Side-chain recognition between a nanobody and a RidA family protein

The starting design is a 126-residue nanobody that lies across a helical face of its target, a RidA family protein, with its long CDR3 loop reaching toward neighbouring loops and a strand. Every structure and binding effect described here is computed, not measured.

Target sequence: MSLELINPADLPVPEMYTQVVIATGSKLVFISGQQPEDTNGKLVGHGDFAAQARLSFANLGRALSAAGARPDQVCKITIYIVGYNRDEHVPIIETEQISLFGDHKPANVIVGVAIMSPGYLIEVDAIAVI

Starting design: EVQLVESGGGLVQPGGSLRLSCAASGRIDNIFLMAWYRQAPGKGRELVAGITSGGYLLYADSVKGRFTISRDNAKNTLYLQMNSLRPEDTAVYYCAALKWIDDGPKYHPGDTKIYWGQGTLVTVSS

Modelled complex:
Amino acid sequence: MSLELINPADLPVPEMYTQVVIATGSKLVFISGQQPEDTNGKLVGHGDFAAQARLSFANLGRALSAAGARPDQVCKITIYIVGYNRDEHVPIIETEQISLFGDHKPANVIVGVAIMSPGYLIEVDAIAVI
Amino acid sequence: EVQLVESGGGLVQPGGSLRLSCAASGRIDNIFLMAWYRQAPGKGRELVAGITSGGYLLYADSVKGRFTISRDNAKNTLYLQMNSLRPEDTAVYYCAALKWIDDGPKYHPGDTKIYWGQGTLVTVSS
């Protein structure tokens, strides 16, 4: 498989994601939104966005491992945040993205949402190619 | 514009300790994350540790329990205390600062700039 990471000259060049990712491989991997839940489905970190973000990204890593996908094979992530505020949320999200992906910069969107299930503040999904 | 100057690197025996410093100057407002990266010969640059302006901490798995990141806000200085050093810790260590490039809150995540220091060499000989 291969990933081509492209920042076109007529779009801004971001530091923490890539504008366009072209993926070539034999298997598409779709990962359901990962929530800050333990293995019993219980919310961890009620009222604590940082704890929830850490566990959601850790669960994303677990889902990738289950598919036999490495983090550097992820082409796209979507991050859903209740009551999105850039200054509050992005420093934590970028810290967790760096932890999981290192220098790899998948295509990315952060979407603010009005509500999720009670107590849930974040959900993260991904697409990878093997 | 942010200037980052690292110091504290050097030669140390396995099991030893070093403390790295990174002094930040210039337009240091709106820095939201500071981090240490390292690059060993022939390898890519990797994250070692990070700290957000709100105090949220991150460590690479390879350094957890051995390295401690901290900052002194009065001196605008980031530190990395490195204990129990191993030969695989040999690298050039870089300080990085992530800064918002515009004032005020935005909903778009792409308005950041990364500033890098010149690097400081750490050699753990065995």

Numbering is sequential along each chain rather than by an antibody scheme, and residues belong to the binder unless assigned to the target. F32 in CDR1 rests on target P91 and E94. In CDR2, T52, Y56 and L58 cover helical target residues including R54, P91, I92 and T95, while framework L47 meets target I98. In CDR3, W100 lies against target R86, V90 and P91, and the backbone of Y107 hydrogen-bonds to target Y84. Each design is built on the best one so far, called the baseline.

The Y107->M + H108->Y change seems to hurt predicted binding badly. Y107 had leaned on target Y84, while H108 only grazed target Y17, Y84 and R86. The variant cannot be placed reliably on the target, so whether the lost ring at 107 or the larger one at 108 is responsible remains open.

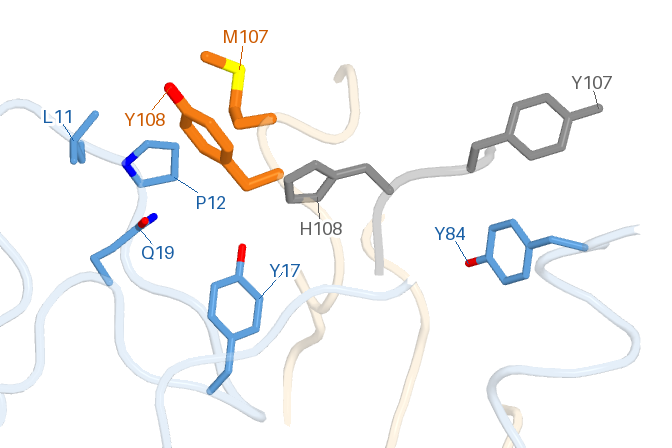
Y107->M + H108->Y laid onto the earlier binding position, with old side chains gray, new ones orange and target residues, including P12, Y17 and Y84, blue. In every panel, a dashed line is a polar contact in that particular model; the discussion ignores those that don't recur across predictions.

For F32->H + G54->K, the prediction flags a possible affinity gain. Histidine keeps the ring contact with target P91 and E94 and adds a hydrogen bond to that glutamate, which phenylalanine cannot offer. K54 brushes target D87 and E88, an acidic patch where glycine had no lasting contact. Elsewhere, T112 gains a hydrogen bond to target E94 and K113 meets target E15, while Y56 leaves target R54 and E96. A better match to the acidic surface is plausible, though neither substitution is tested alone. This design becomes the baseline.

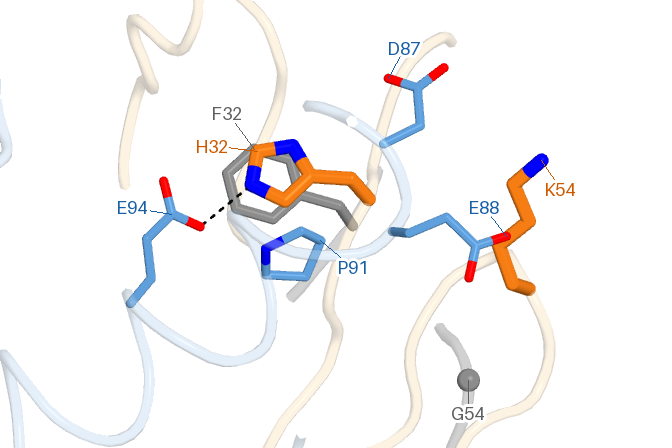
F32->H + G54->K beside target D87, E88, P91 and E94.

Against the baseline, L98->F + W100->Y ranks about equally for predicted binding. Phenylalanine keeps leucine's contact with target E94 and extends to target I98. Tyrosine gives up tryptophan's hold on target V90 and P91, but stays against target R86 and hydrogen-bonds to its backbone. Nonpolar contact gained at one site may offset that lost at the other. The baseline stays.

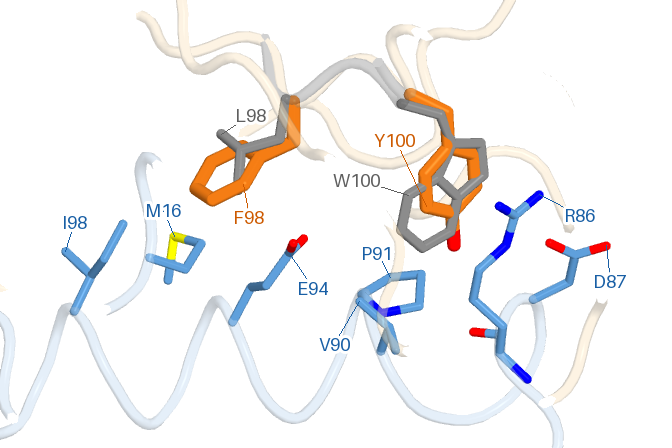
L98->F + W100->Y among target R86, V90, P91, E94 and I98.

The W100->V + T112->K change appears to weaken modelled binding greatly, and no dependable arrangement emerges. Valine is probably too short to span target R86, V90 and P91 as tryptophan does. Lysine replaces a compact threonine that touched target M16 and hydrogen-bonded to target E94. Either could account for the decline.

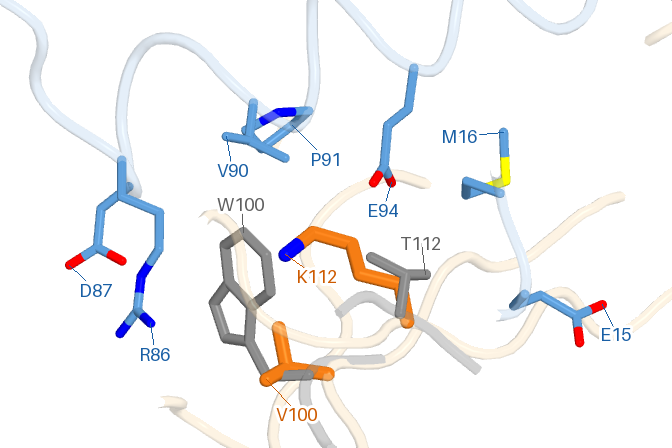
W100->V + T112->K with target M16, R86, V90, P91 and E94.

With L58->T + K113->G, the calculation signals a possible large loss of affinity. L58 had covered target I92 and T95, and K113 had formed a salt bridge with target E15. Threonine offers less nonpolar surface, and glycine removes the charge while loosening the backbone. These remain inferences, since the variant's position on the target is uncertain.

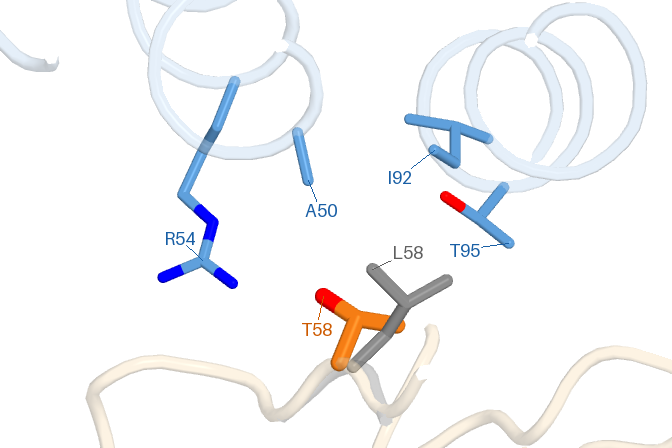
L58->T laid onto the earlier binding position, near target A50, R54, I92 and T95.

Compared with the baseline, H32->W + H108->Y ranks far lower for predicted binding, again without a trustworthy placement. Tryptophan may be too bulky where H32 fits against target P91 and bonds to target E94. H108, which had rested on target P12, has now become tyrosine in two poorly ranked designs, which casts suspicion on that substitution without isolating it.

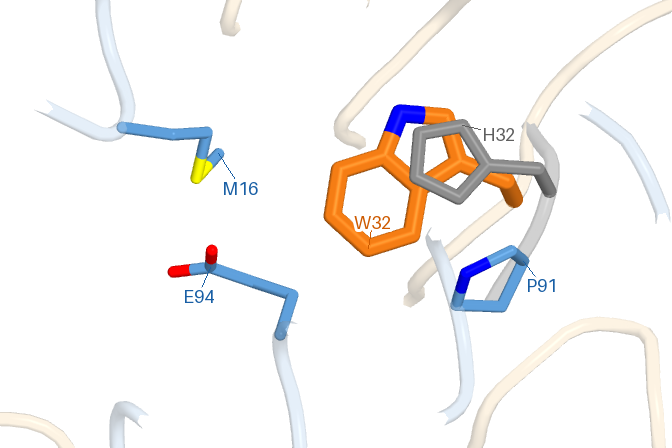
H32->W beside target M16, P91 and E94.

The H32->V + W100->D change seems to reduce computed binding sharply. Valine cannot supply histidine's hydrogen bond to target E94, and aspartate puts a small, charged group where a broad ring covered nonpolar target V90 and P91. The complex is too uncertain to show new contacts, and the baseline is retained.

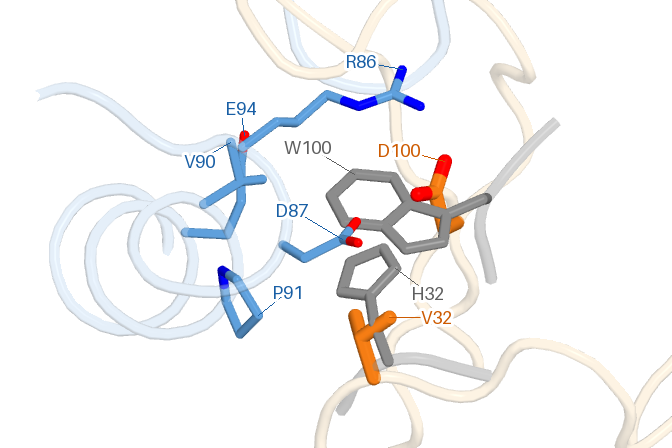
H32->V + W100->D with target R86, D87, V90, P91 and E94.

For Y56->K + L98->F, the prediction points to a possible gain in affinity. Y56 has no persistent contact in the baseline, whereas lysine forms a salt bridge with target D48. F98 again adds target I98 to leucine's contact with target E94, although T112 loses touch with target M16. The charge pair, the wider helix coverage with W100 still present, or both may contribute. Both substitutions enter the baseline.

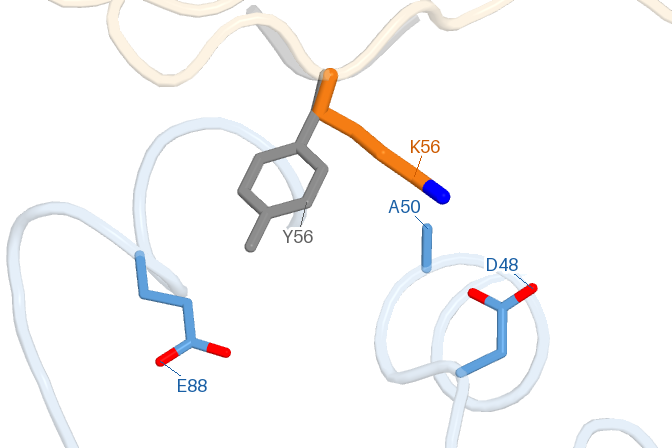
Y56->K near target D48, A50 and E88.

Set against this baseline, W100->D + G110->F ranks far lower in modelled binding. Aspartate pairs with target R86, but forfeits tryptophan's packing against target R86 and V90 and its hydrogen bond to target D87. G110 had only skimmed target P14 and Y17, while phenylalanine presses into a patch including target M16, Y17, I93 and I110. The new contacts do not explain the decline. Losing the tryptophan, or a glycine that lets the loop turn, may outweigh them.

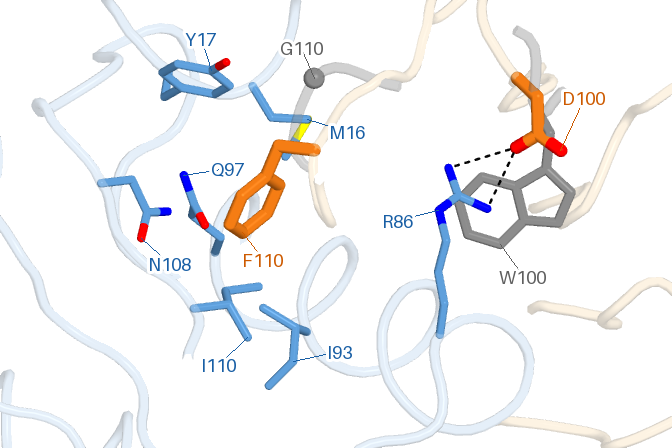
W100->D + G110->F among target M16, Y17, R86, I93 and I110.

The K106->I + P109->M change seems to help predicted binding. Proline makes only glancing contact with target Y17 in the baseline, whereas the longer, flexible methionine settles against target Y17 and I110. Position 106 stays peripheral, but isoleucine removes a positive charge near target R86. The H108 backbone also gains a hydrogen bond to target Y84, while L58 leaves target T95 and I114 leaves target E15. Better seating of CDR3 is a reasonable interpretation, and the pair is carried forward.

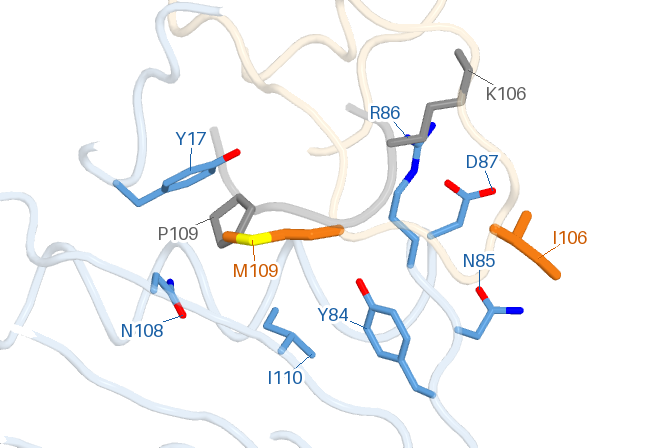
K106->I + P109->M, with the old binder laid onto the new complex, near target Y17, Y84, R86 and I110.

With K56->H + Y107->W, the calculation flags a possible affinity loss. Histidine exchanges the salt bridge to target D48 for contact with target A50 and I92. Tryptophan, like the tyrosine in this baseline, merely grazes target Y84, so its extra bulk finds little use. The cost cannot be assigned to either substitution alone.

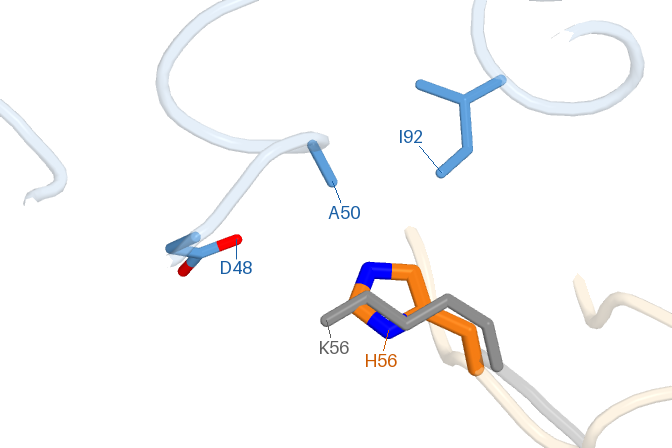
K56->H beside target D48, A50 and I92.

Relative to the baseline, G104->Y + T112->H ranks far lower for computed binding. Histidine preserves threonine's hydrogen bond to target E94 and also reaches target E15 and M16, while position 104 remains at the fringe of target R86. However, T52 parts from target P91 and K113 no longer lies against target E15. The larger side chains may shift the loop, but the contacts do not clearly explain so large a drop.

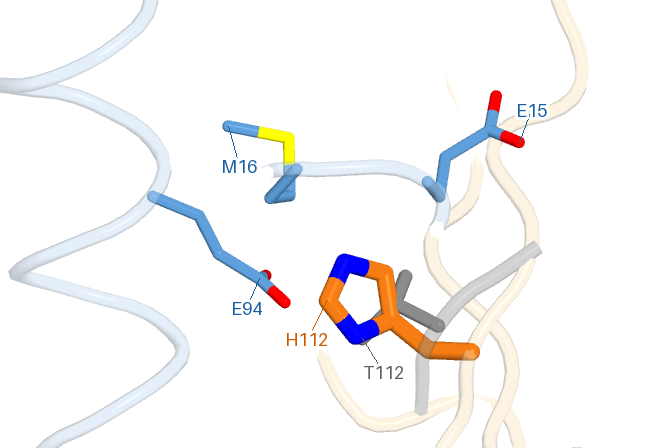
T112->H with target E15, M16 and E94.

The K56->Q + Y107->H change appears to harm predicted binding severely. Neutral glutamine loses the salt bridge to target D48 and hardly reaches target A50 and I92, and histidine loses tyrosine's light touch on target Y84. The H108 backbone bond to target Y84 and the M109 contact with target Y17 also disappear, suggesting a disturbance that spreads along CDR3.

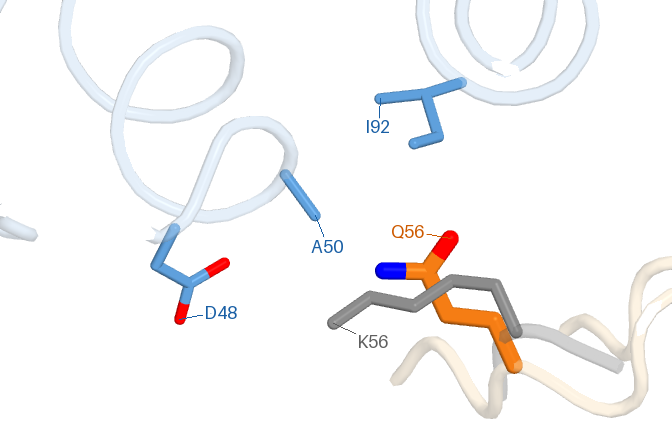
K56->Q near target D48, A50 and I92.

For D111->I + I114->K, the prediction signals a possible loss of affinity. Both original residues sit at the margin of the interface. Isoleucine at 111 now rests on target P12, and lysine at 114 forms salt bridges with target E15 and E94, while K113 loses its packing against target E15. Those glutamates already have binder partners, so the added lysine may compete with them more than it contributes.

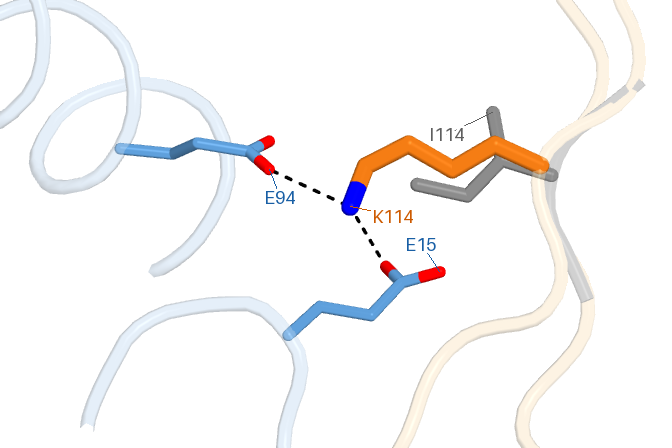
I114->K, with the old binder laid onto the new complex, beside target E15 and E94.

Weighed against the baseline, S53->R + K56->I ranks about the same for predicted binding. Neither serine nor arginine at 53 engages the target steadily, and isoleucine trades the salt bridge to target D48 for nonpolar contact with target I92. The bridge therefore looks replaceable, unless arginine compensates from a distance, and its loss may not by itself explain the histidine and glutamine designs. The baseline keeps S53 and K56.

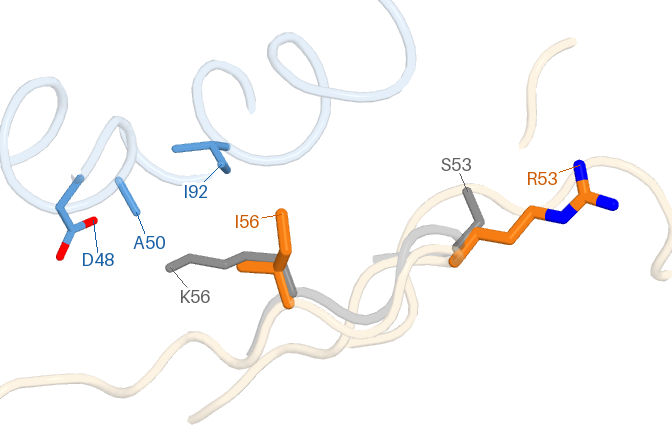
S53->R + K56->I with target D48, A50 and I92.

The P105->E + M109->P change seems to hurt modelled binding. Restoring proline at 109 removes methionine's contacts with target Y17 and I110, and the H108 backbone bond to target Y84 is lost too. Glutamate finds no steady partner where P105 had brushed target R86. This fits a useful role for M109, although removing proline at 105 could also alter the loop's shape.

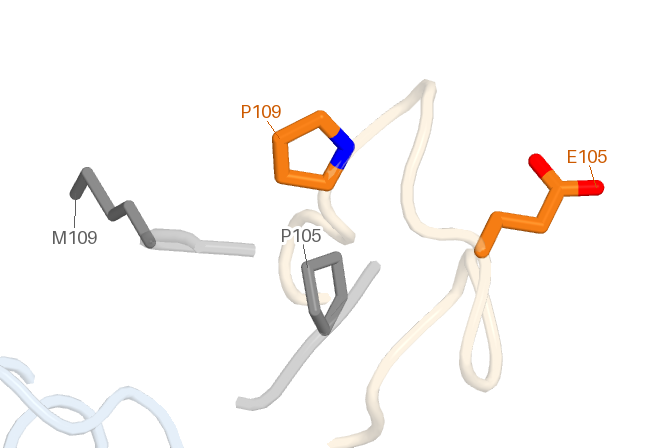
P105->E + M109->P, with the old binder laid onto the new complex and no target residue close enough to draw.

With P105->Q + M109->Q, the calculation points to a possible large affinity loss. Q109 hydrogen-bonds to target Q97 and N108 and still meets target I110, but leaves target Y17. Q105 loses proline's faint contact with target R86, and the H108 backbone bond to target Y84 again disappears. The new bonds may not repay the cost of taking an amide out of water, though the loss of P105 again clouds the attribution.

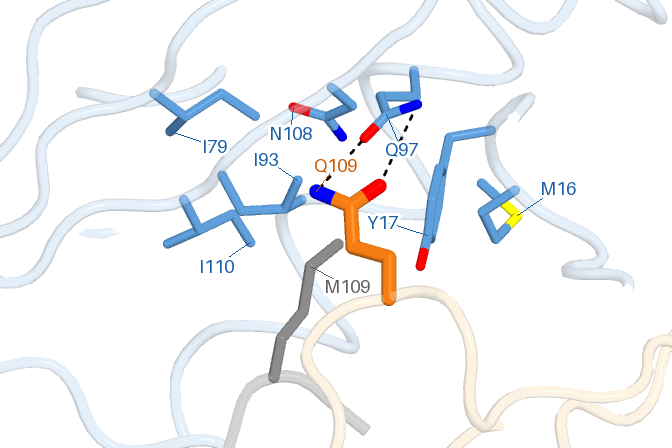
M109->Q, with the old binder laid onto the new complex, among target Y17, Q97, N108 and I110.

The best design overall carries F32->H + G54->K + Y56->K + L98->F + K106->I + P109->M. It ranks far above the start for predicted binding, and its interface is modelled with moderate confidence.

Final design: EVQLVESGGGLVQPGGSLRLSCAASGRIDNIHLMAWYRQAPGKGRELVAGITSKGKLLYADSVKGRFTISRDNAKNTLYLQMNSLRPEDTAVYYCAAFKWIDDGPIYHMGDTKIYWGQGTLVTVSS

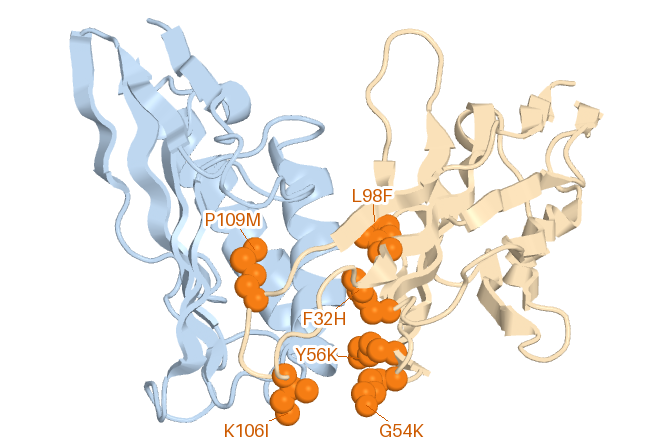
The whole final complex, with the target pale blue, the binder pale orange and side chains that differ from the start as orange spheres.

Against this target, the predictions favor nonpolar coverage of the helical face combined with well-placed polar partners. Target E94 is served by a modest hydrogen-bonding ring at 32 and a compact threonine at 112, with phenylalanine at 98 extending to target I98. Position 100 suits a large aromatic against target R86 and V90, and leucine at 58 covers target I92. Position 109 suits a flexible nonpolar chain that reaches target Y17 and I110, with the neighbouring backbone bonded to target Y84. Around these contacts, K113 pairs with target E15, D61 with target R54, D102 with target R86 and K56 with target D48, although isoleucine appears tolerable at 56.

The predictions disfavor designs that shrink W100, replace H32 with valine or tryptophan, strip back L58 and K113, or crowd another lysine onto glutamates that already have partners. Designs that replace Y107, H108 or the CDR3 residues likely to shape the loop, G104, P105 and G110, also fare poorly. Because the substitutions come in pairs, each positional preference is an inference. Taken together, they favor keeping CDR3 seated over simply adding contacts.